The target was glutamine synthetase adenylyltransferase from the Pseudomonas syringae group; the sequence used may represent one domain of it.

Target sequence: MAMLISAHLLAAPPRPSADLATCTRSATLLACNDVHGNSYSVATAGSTTWLKGYEVLDKRRWAQTNSRYGQLTFFTGLASDGEAWAGTVQRVGWTTITRVSSSSGTRSKITCSRLNGCR

The site lay across β-strands and adjoining loops, where hydrophobic patches alternated with arginines. The binder was a 118-residue nanobody.

Starting design: QVQLVESGGGLVRPGGSLRLSCAASGSGFSFYSMGWYRQAPGKQRELVARIDIFGNTEYADSVKGRFTISRDNAKNAVYLQMNSLKPEDTAVYYCNAESARIPGVEYWGQGTQVTVSS

Structure prediction before any mutation:
Amino acid sequence: MAMLISAHLLAAPPRPSADLATCTRSATLLACNDVHGNSYSVATAGSTTWLKGYEVLDKRRWAQTNSRYGQLTFFTGLASDGEAWAGTVQRVGWTTITRVSSSSGTRSKITCSRLNGCR
Amino acid sequence: QVQLVESGGGLVRPGGSLRLSCAASGSGFSFYSMGWYRQAPGKQRELVARIDIFGNTEYADSVKGRFTISRDNAKNAVYLQMNSLKPEDTAVYYCNAESARIPGVEYWGQGTQVTVSS
């Protein structure tokens, strides 16, 4: 996971042990499980990406859909605890700007640039 | 979260070949789409080649048939084989990693110079 804000707004499983993660890969699906039962998958068709996760500790399932249209990407997500989120990515030159809003009222901005990384 | 280090650039004559390598550190390499971009002095950065988390590739028209991108998830590496090099391929080449998990999260390497000249 990249950032603290990213972990807050995008449900990700606890980081699996690198030695023990088991992954299945095909042309359009990557799905991984760790030894604790956490899971994460990515599937792609055209300009749309679907992500799903399950976090054993909190028994939390979540899903997100990303749709890319040129220099813009829209994404929406929902978790089993009732949290929902939506956001956008804009690309401007070497920089991406990601804005996310959640049903809890939290709003976040991540800026990634060539020289400064993600902030 | 991810650091990228390019290597393999240099000076080569027209018609020659080079192989660029990009080593990634950090976790989750399999969940990053990888790409090579280039920028020549006075020009805008352009995509050269991209390989997604499933291995699907995309190339700029100007390099199709001459350049090949590949990835090795076990070694956390992505490569660009550049054949039939032309003076117009002269540029700084940058490795890029784009997260498939967190939209908008991406990282860049520092670049490696490729010069194609007599």

Residues are numbered sequentially along each chain, not by an antibody scheme. All structures and effects on binding were computed rather than measured.

In the starting model, binder F31 in CDR1 and I53 and F54 in CDR2 gathered around target L30 and V42. CDR3 made backbone hydrogen bonds to target T96 and T98 and salt bridges to R68 and R91, while the framework rested against target W94.

## Round 1: A100→T + I102→H + G104→S

The A100→T + I102→H + G104→S variant showed much poorer predicted binding than the starting design. In CDR3, T100 gained a backbone hydrogen bond to target N66, and residue 102 moved from target L10 to R15. However, binder residues 103 and 104 lost their backbone bonds to target T98 and T96, which may have unseated the loop.

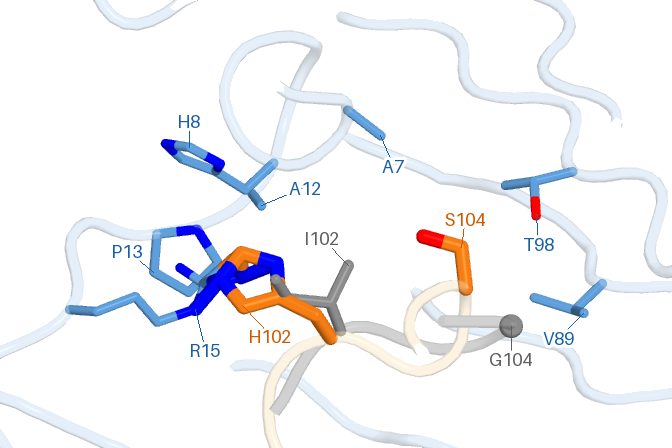
I102→H and G104→S near target R15, V89 and T98, with old side chains gray, new ones orange and target residues blue. Throughout, dashed lines are the polar contacts of just the one model drawn; the text counts only contacts that most of the models share.

## Round 2: I102→T + P103→A

The binder bearing I102→T + P103→A was predicted to underperform the starting design by a wide margin. I102 had touched target L10, and P103 target N66 and F75. The variant could not be placed reliably, so its contacts offered no explanation.

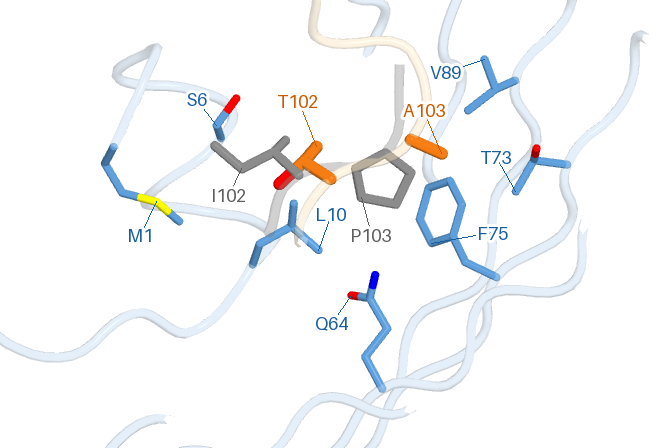
I102→T and P103→A, overlaid on the earlier pose, near target L10 and F75.

## Round 3: A100→S + R101→L

Modelled binding improved after A100→S + R101→L, and this variant became the running best. In CDR3, S100 settled against target V42, and residue 101 exchanged target Y40 for P16 and V42. Leucine plausibly suited this nonpolar patch better than arginine, although neither substitution was tested alone.

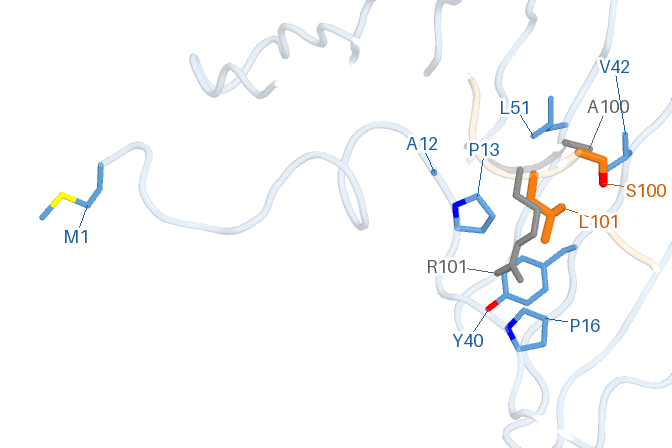
A100→S and R101→L beside target P16, Y40 and V42.

## Round 4: S100→R + P103→W

In the prediction, S100→R + P103→W seemed to hurt binding. R100 traded contact with target V42 for a hydrogen bond to T49. W103 spread over target P13, L51, Q64 and F75 but lacked proline's backbone bond to T98, a loss the added packing may not have repaid.

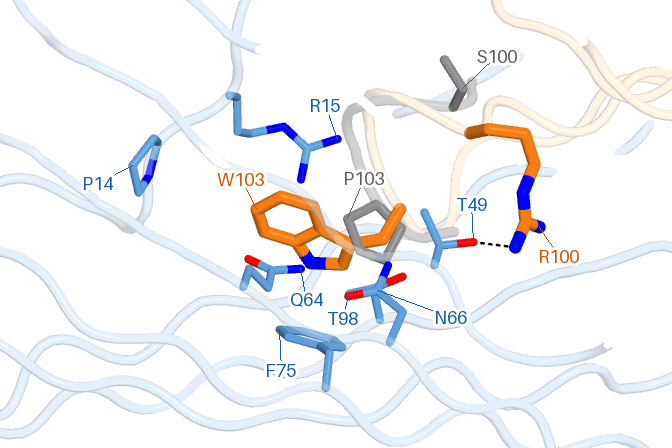
S100→R and P103→W near target T49, Q64, F75 and T98.

## Round 5: I53→V + V105→D

The I53→V + V105→D variant showed much poorer computed binding. I53 in CDR2 had lain against target L30 and V42, while V105 in CDR3 had grazed target C112 and C118. Reduced packing or a charge beside nonpolar residues could have been responsible, but no dependable pose emerged to support either idea.

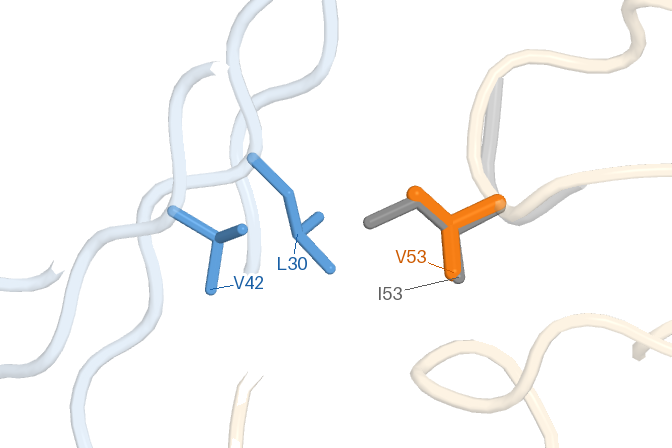
I53→V, overlaid on the earlier pose, beside target L30 and V42.

## Round 6: S30→W + G104→H

The binder bearing S30→W + G104→H fell far below the running best in predicted binding. W30 in CDR1 covered target L20, C23, R25, L30 and C32, and H104 reached target V89. Both gave up hydrogen bonds, to target R25 and T96 respectively, suggesting that greater coverage did not compensate.

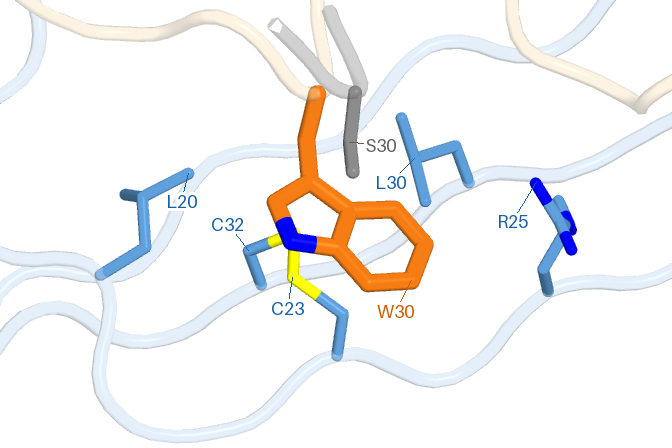
S30→W against target L20, C23, R25, L30 and C32.

## Round 7: S100→R + P103→L

Predicted binding deteriorated after S100→R + P103→L. R100 again bonded to target T49, and L103 contacted target N66, T73, F75 and V89, but CDR3 lost its backbone bonds to T96 and T98. As in round 4, the effects of arginine at 100 and bulk at 103 could not be separated.

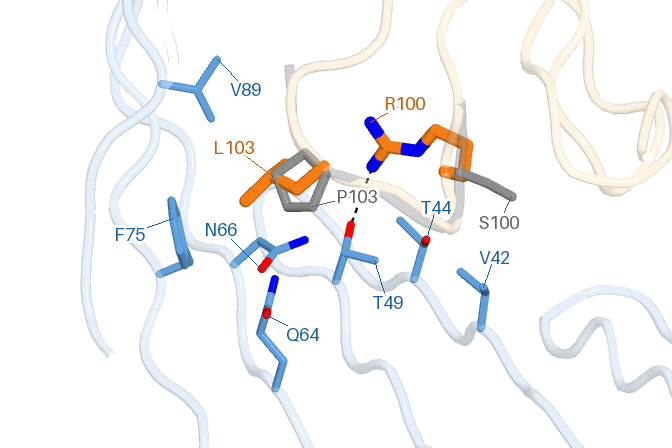
S100→R and P103→L near target T49, N66, F75 and V89.

## Round 8: F54→D + S100→N + L101→W

Together, F54→D + S100→N + L101→W appeared to hurt modelled binding severely. F54 had covered target A27 through L30 and T44, a largely nonpolar surface ill suited to aspartate, which kept only glancing contact. The binder shifted, and new backbone bonds from N100 to target N66 and from W101 to target Q64 apparently fell short of compensating.

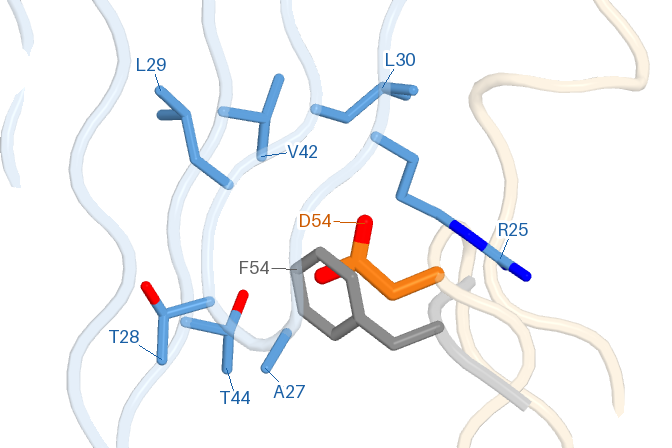
F54→D beside target A27, T28, L29, L30 and T44.

## Round 9: S30→Y + L101→V + P103→A

The S30→Y + L101→V + P103→A variant showed essentially unchanged predicted binding and was not retained. Y30 lost the hydrogen bond to target R25, and V101 kept target P16 but not V42. A103 preserved both the packing against target F75 and the backbone bond to T98. This tolerance of alanine made I102→T the likelier culprit in round 2.

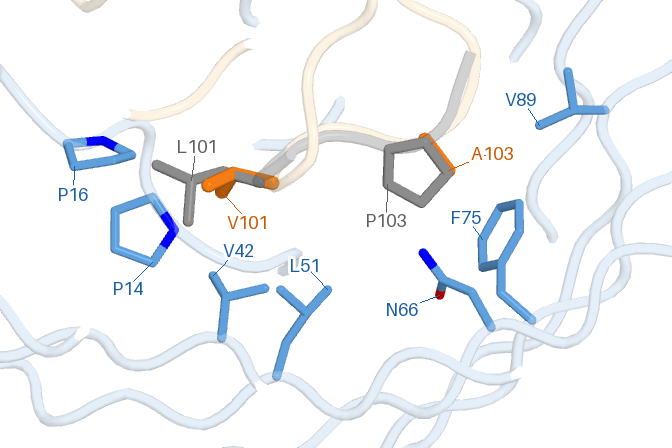
L101→V and P103→A near target P16, V42 and F75.

## Round 10: F31→L + I53→P

The binder bearing F31→L + I53→P was predicted to perform like the running best, which stayed in place. L31 still contacted target L30 and C32, suggesting that an aromatic ring was dispensable there. P53 lost packing against target L30 and V42 but maintained the backbone bond to R25.

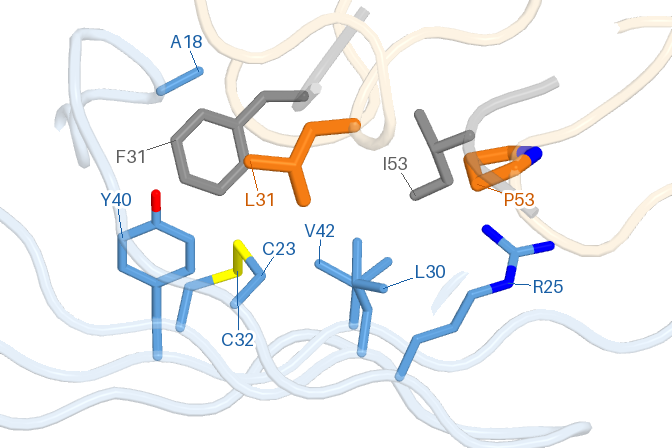
F31→L and I53→P near target R25, L30, C32 and V42.

## Round 11: S30→E + F54→V + E106→K

Computed binding deteriorated sharply after S30→E + F54→V + E106→K. E30 lost serine's hydrogen bond to target R25, and the smaller V54 no longer reached target L30 or T44. In CDR3, K106 placed a positive charge near target R91. Any of these changes could have contributed.

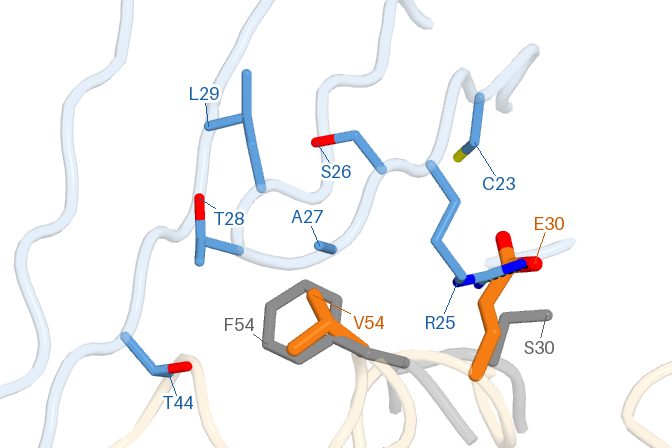
S30→E and F54→V near target R25, A27, L29 and T44.

## Round 12: S30→D + G104→Y

S30→D + G104→Y seemed to help predicted binding, and both substitutions entered the running best. D30 made a backbone hydrogen bond to target R25. Unlike serine and histidine before it, Y104 preserved the backbone bond to target T96; it also hydrogen-bonded to target R15 and lay across V89, T98, I110 and C112. This round alone could not apportion the gain.

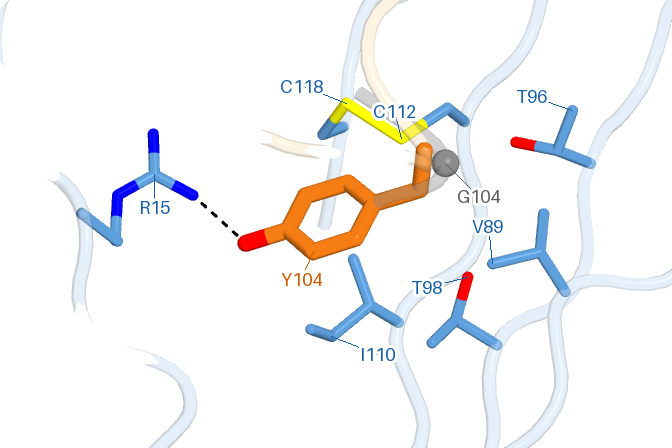
G104→Y among target R15, V89, T96, T98, I110 and C112.

## Round 13: F31→W + D52→Q

The F31→W + D52→Q variant showed poorer modelled binding. W31 kept target L30, C32 and Y40 but lost A18 and C23, perhaps because the larger ring fitted less well. Q52 in CDR2 gained a hydrogen bond to the backbone of target G46, while nearby binder R50 lost its packing against target R68.

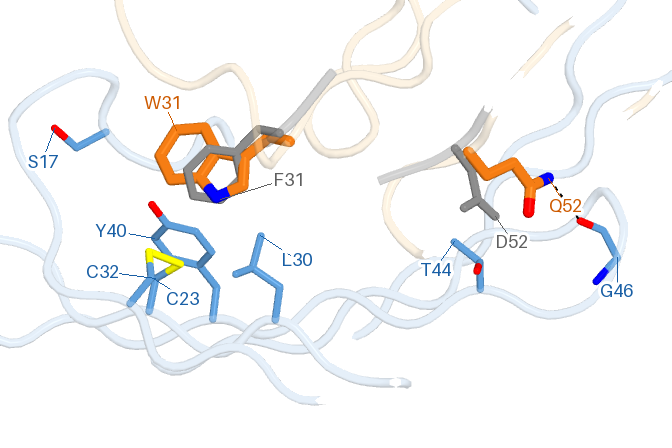
F31→W and D52→Q near target L30, C32, Y40 and G46.

## Round 14: F31→Y + L101→T

The binder bearing F31→Y + L101→T roughly matched the running best in predicted binding and was not carried forward. Y31 kept all of phenylalanine's partners except target Y40. T101 held target P16 and Y40 and exchanged A18 for L51. Both positions seemed to accept a hydroxyl group while most packing survived.

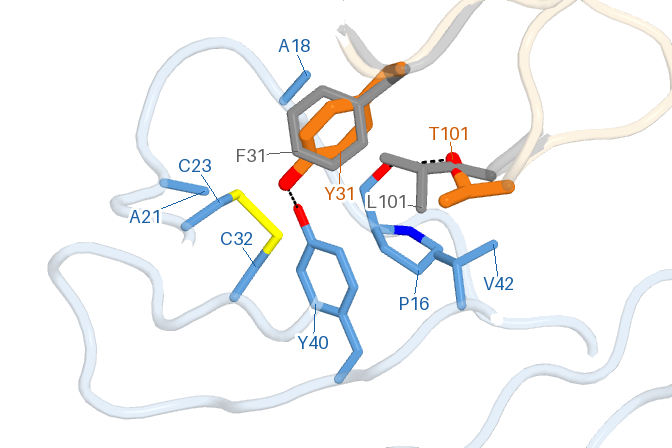
F31→Y and L101→T near target P16, A18, C32 and Y40.

## Round 15: E58→D + Y104→G

Computed binding remained comparable after E58→D + Y104→G, leaving the running best unchanged. Residue 58 in CDR2 had no persistent target contact in either form. Restoring G104 removed the tyrosine's extensive contacts but kept the backbone bond to target T96. The ring therefore seemed dispensable, hinting that D30 had contributed in round 12.

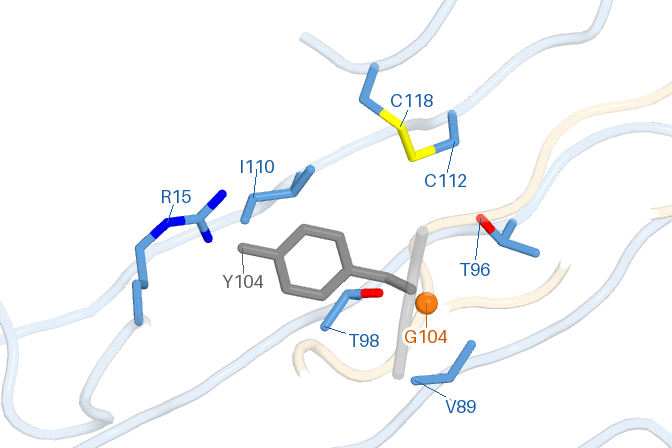
Y104→G near target R15, V89, T96 and I110.

## Round 16: F54→T + E98→Y

In the model, F54→T + E98→Y appeared to weaken binding greatly. T54 retained only target T28 from phenylalanine's broad footprint. In CDR3, Y98 forfeited glutamate's salt bridges to target R68 and R91. Hydrophobic packing and charge pairing were lost together, so either could account for the decline.

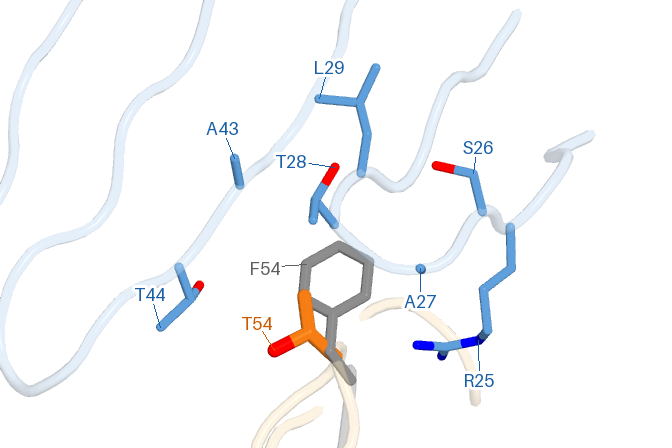
F54→T beside target A27, T28, L29 and T44.

## Round 17: G28→Y + F54→V + I102→M

The G28→Y + F54→V + I102→M variant showed much poorer predicted binding. Y28 in CDR1 gained contacts with target L20 and Y40 and a hydrogen bond to D34. However, V54 lost target L30, A43 and T44, and M102 left target R15. Every replacement of binder F54 or I102 had accompanied a large decline, though always alongside other substitutions.

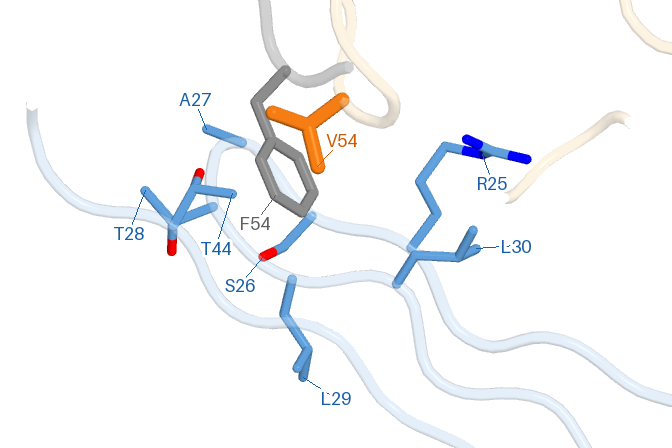
F54→V beside target A27, T28, L29, L30 and T44.

## Round 18: G28→T + L101→V

The binder bearing G28→T + L101→V was predicted to underperform the running best. T28 only brushed target D19, and V101 made the same contacts as the tolerated threonine of round 14. These local changes explained little; the cause may have lain further along CDR3, where Y104 lost its backbone bond to target T96 and E106 its packing there.

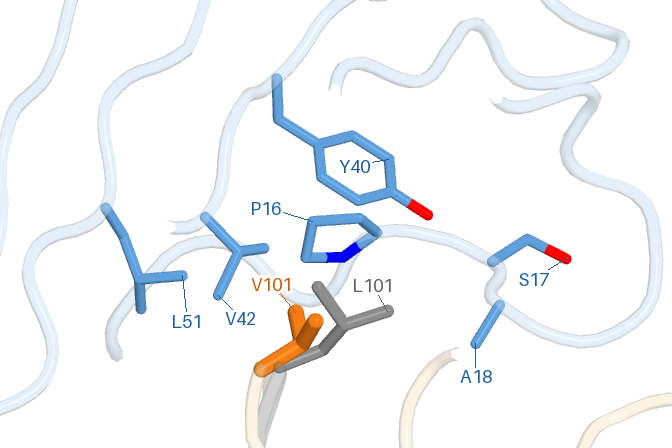
L101→V near target P16, A18, Y40 and L51.

## Round 19: E58→D + Y104→G + E106→Q

Predicted binding improved after E58→D + Y104→G + E106→Q, and all three were retained. Since the first two had been neutral together in round 15, the gain pointed to E106→Q. Glutamine gave up the salt bridge to target R91 but hydrogen-bonded to target T96 and the backbone of W94 and C112. Unlike a carboxylate, its amide can donate hydrogen bonds, which probably suited these backbone groups. The pose also shifted, and binder D30 exchanged its backbone bond to target R25 for a salt bridge.

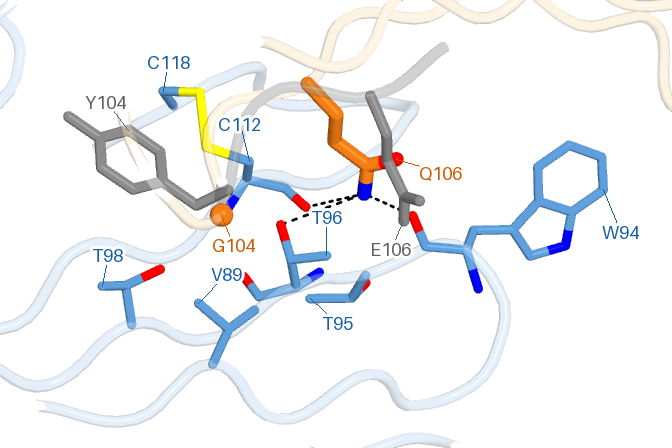
Y104→G and E106→Q near target W94, T96 and C112.

## The resulting design

The round 19 variant was the best overall, with far better predicted binding than the starting design and a confidently modelled interface. It carried S30→D + E58→D + A100→S + R101→L + E106→Q.

Final design: QVQLVESGGGLVRPGGSLRLSCAASGSGFDFYSMGWYRQAPGKQRELVARIDIFGNTDYADSVKGRFTISRDNAKNAVYLQMNSLKPEDTAVYYCNAESSLIPGVQYWGQGTQVTVSS

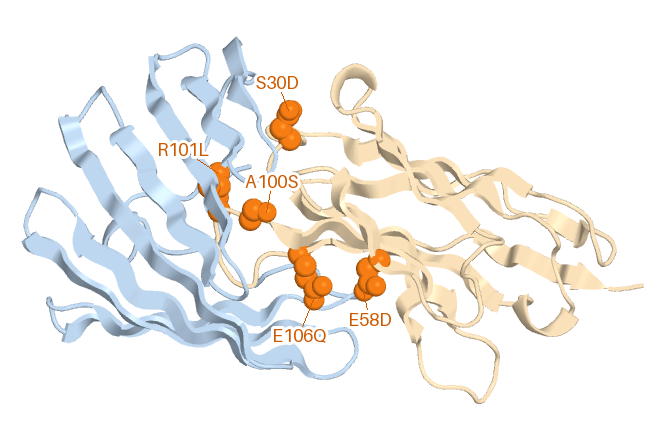
The final complex, with the target pale blue, the binder pale orange and side chains that differ from the start as orange spheres.

## What the predictions favored

On the patch around target L30, the predictions favored phenylalanine at binder position 54 and a hydrophobic residue at 31, where phenylalanine, leucine and tyrosine all served. Target R25 was engaged by aspartate at binder position 30 and a backbone bond from position 53. Framework R45, Y94 and W108 gathered around target W94 but were never varied.

In CDR3, the favored designs kept the backbone bonds from positions 103 and 104 to target T98 and T96, with proline or alanine at 103 and glycine or tyrosine at 104. They combined these with glutamate at 98 facing target R91, a small serine at 100, an uncharged residue such as leucine at 101, and isoleucine at 102. Glutamine at 106 had the clearest individual support.

Because substitutions came in groups, the warnings were less certain. The predictions disfavored variants that shrank binder F54, replaced I102, enlarged positions 100 and 103 together, removed the charge at 98 or placed lysine near target R91. Added bulk did not pay when the backbone bonds of CDR3 were lost.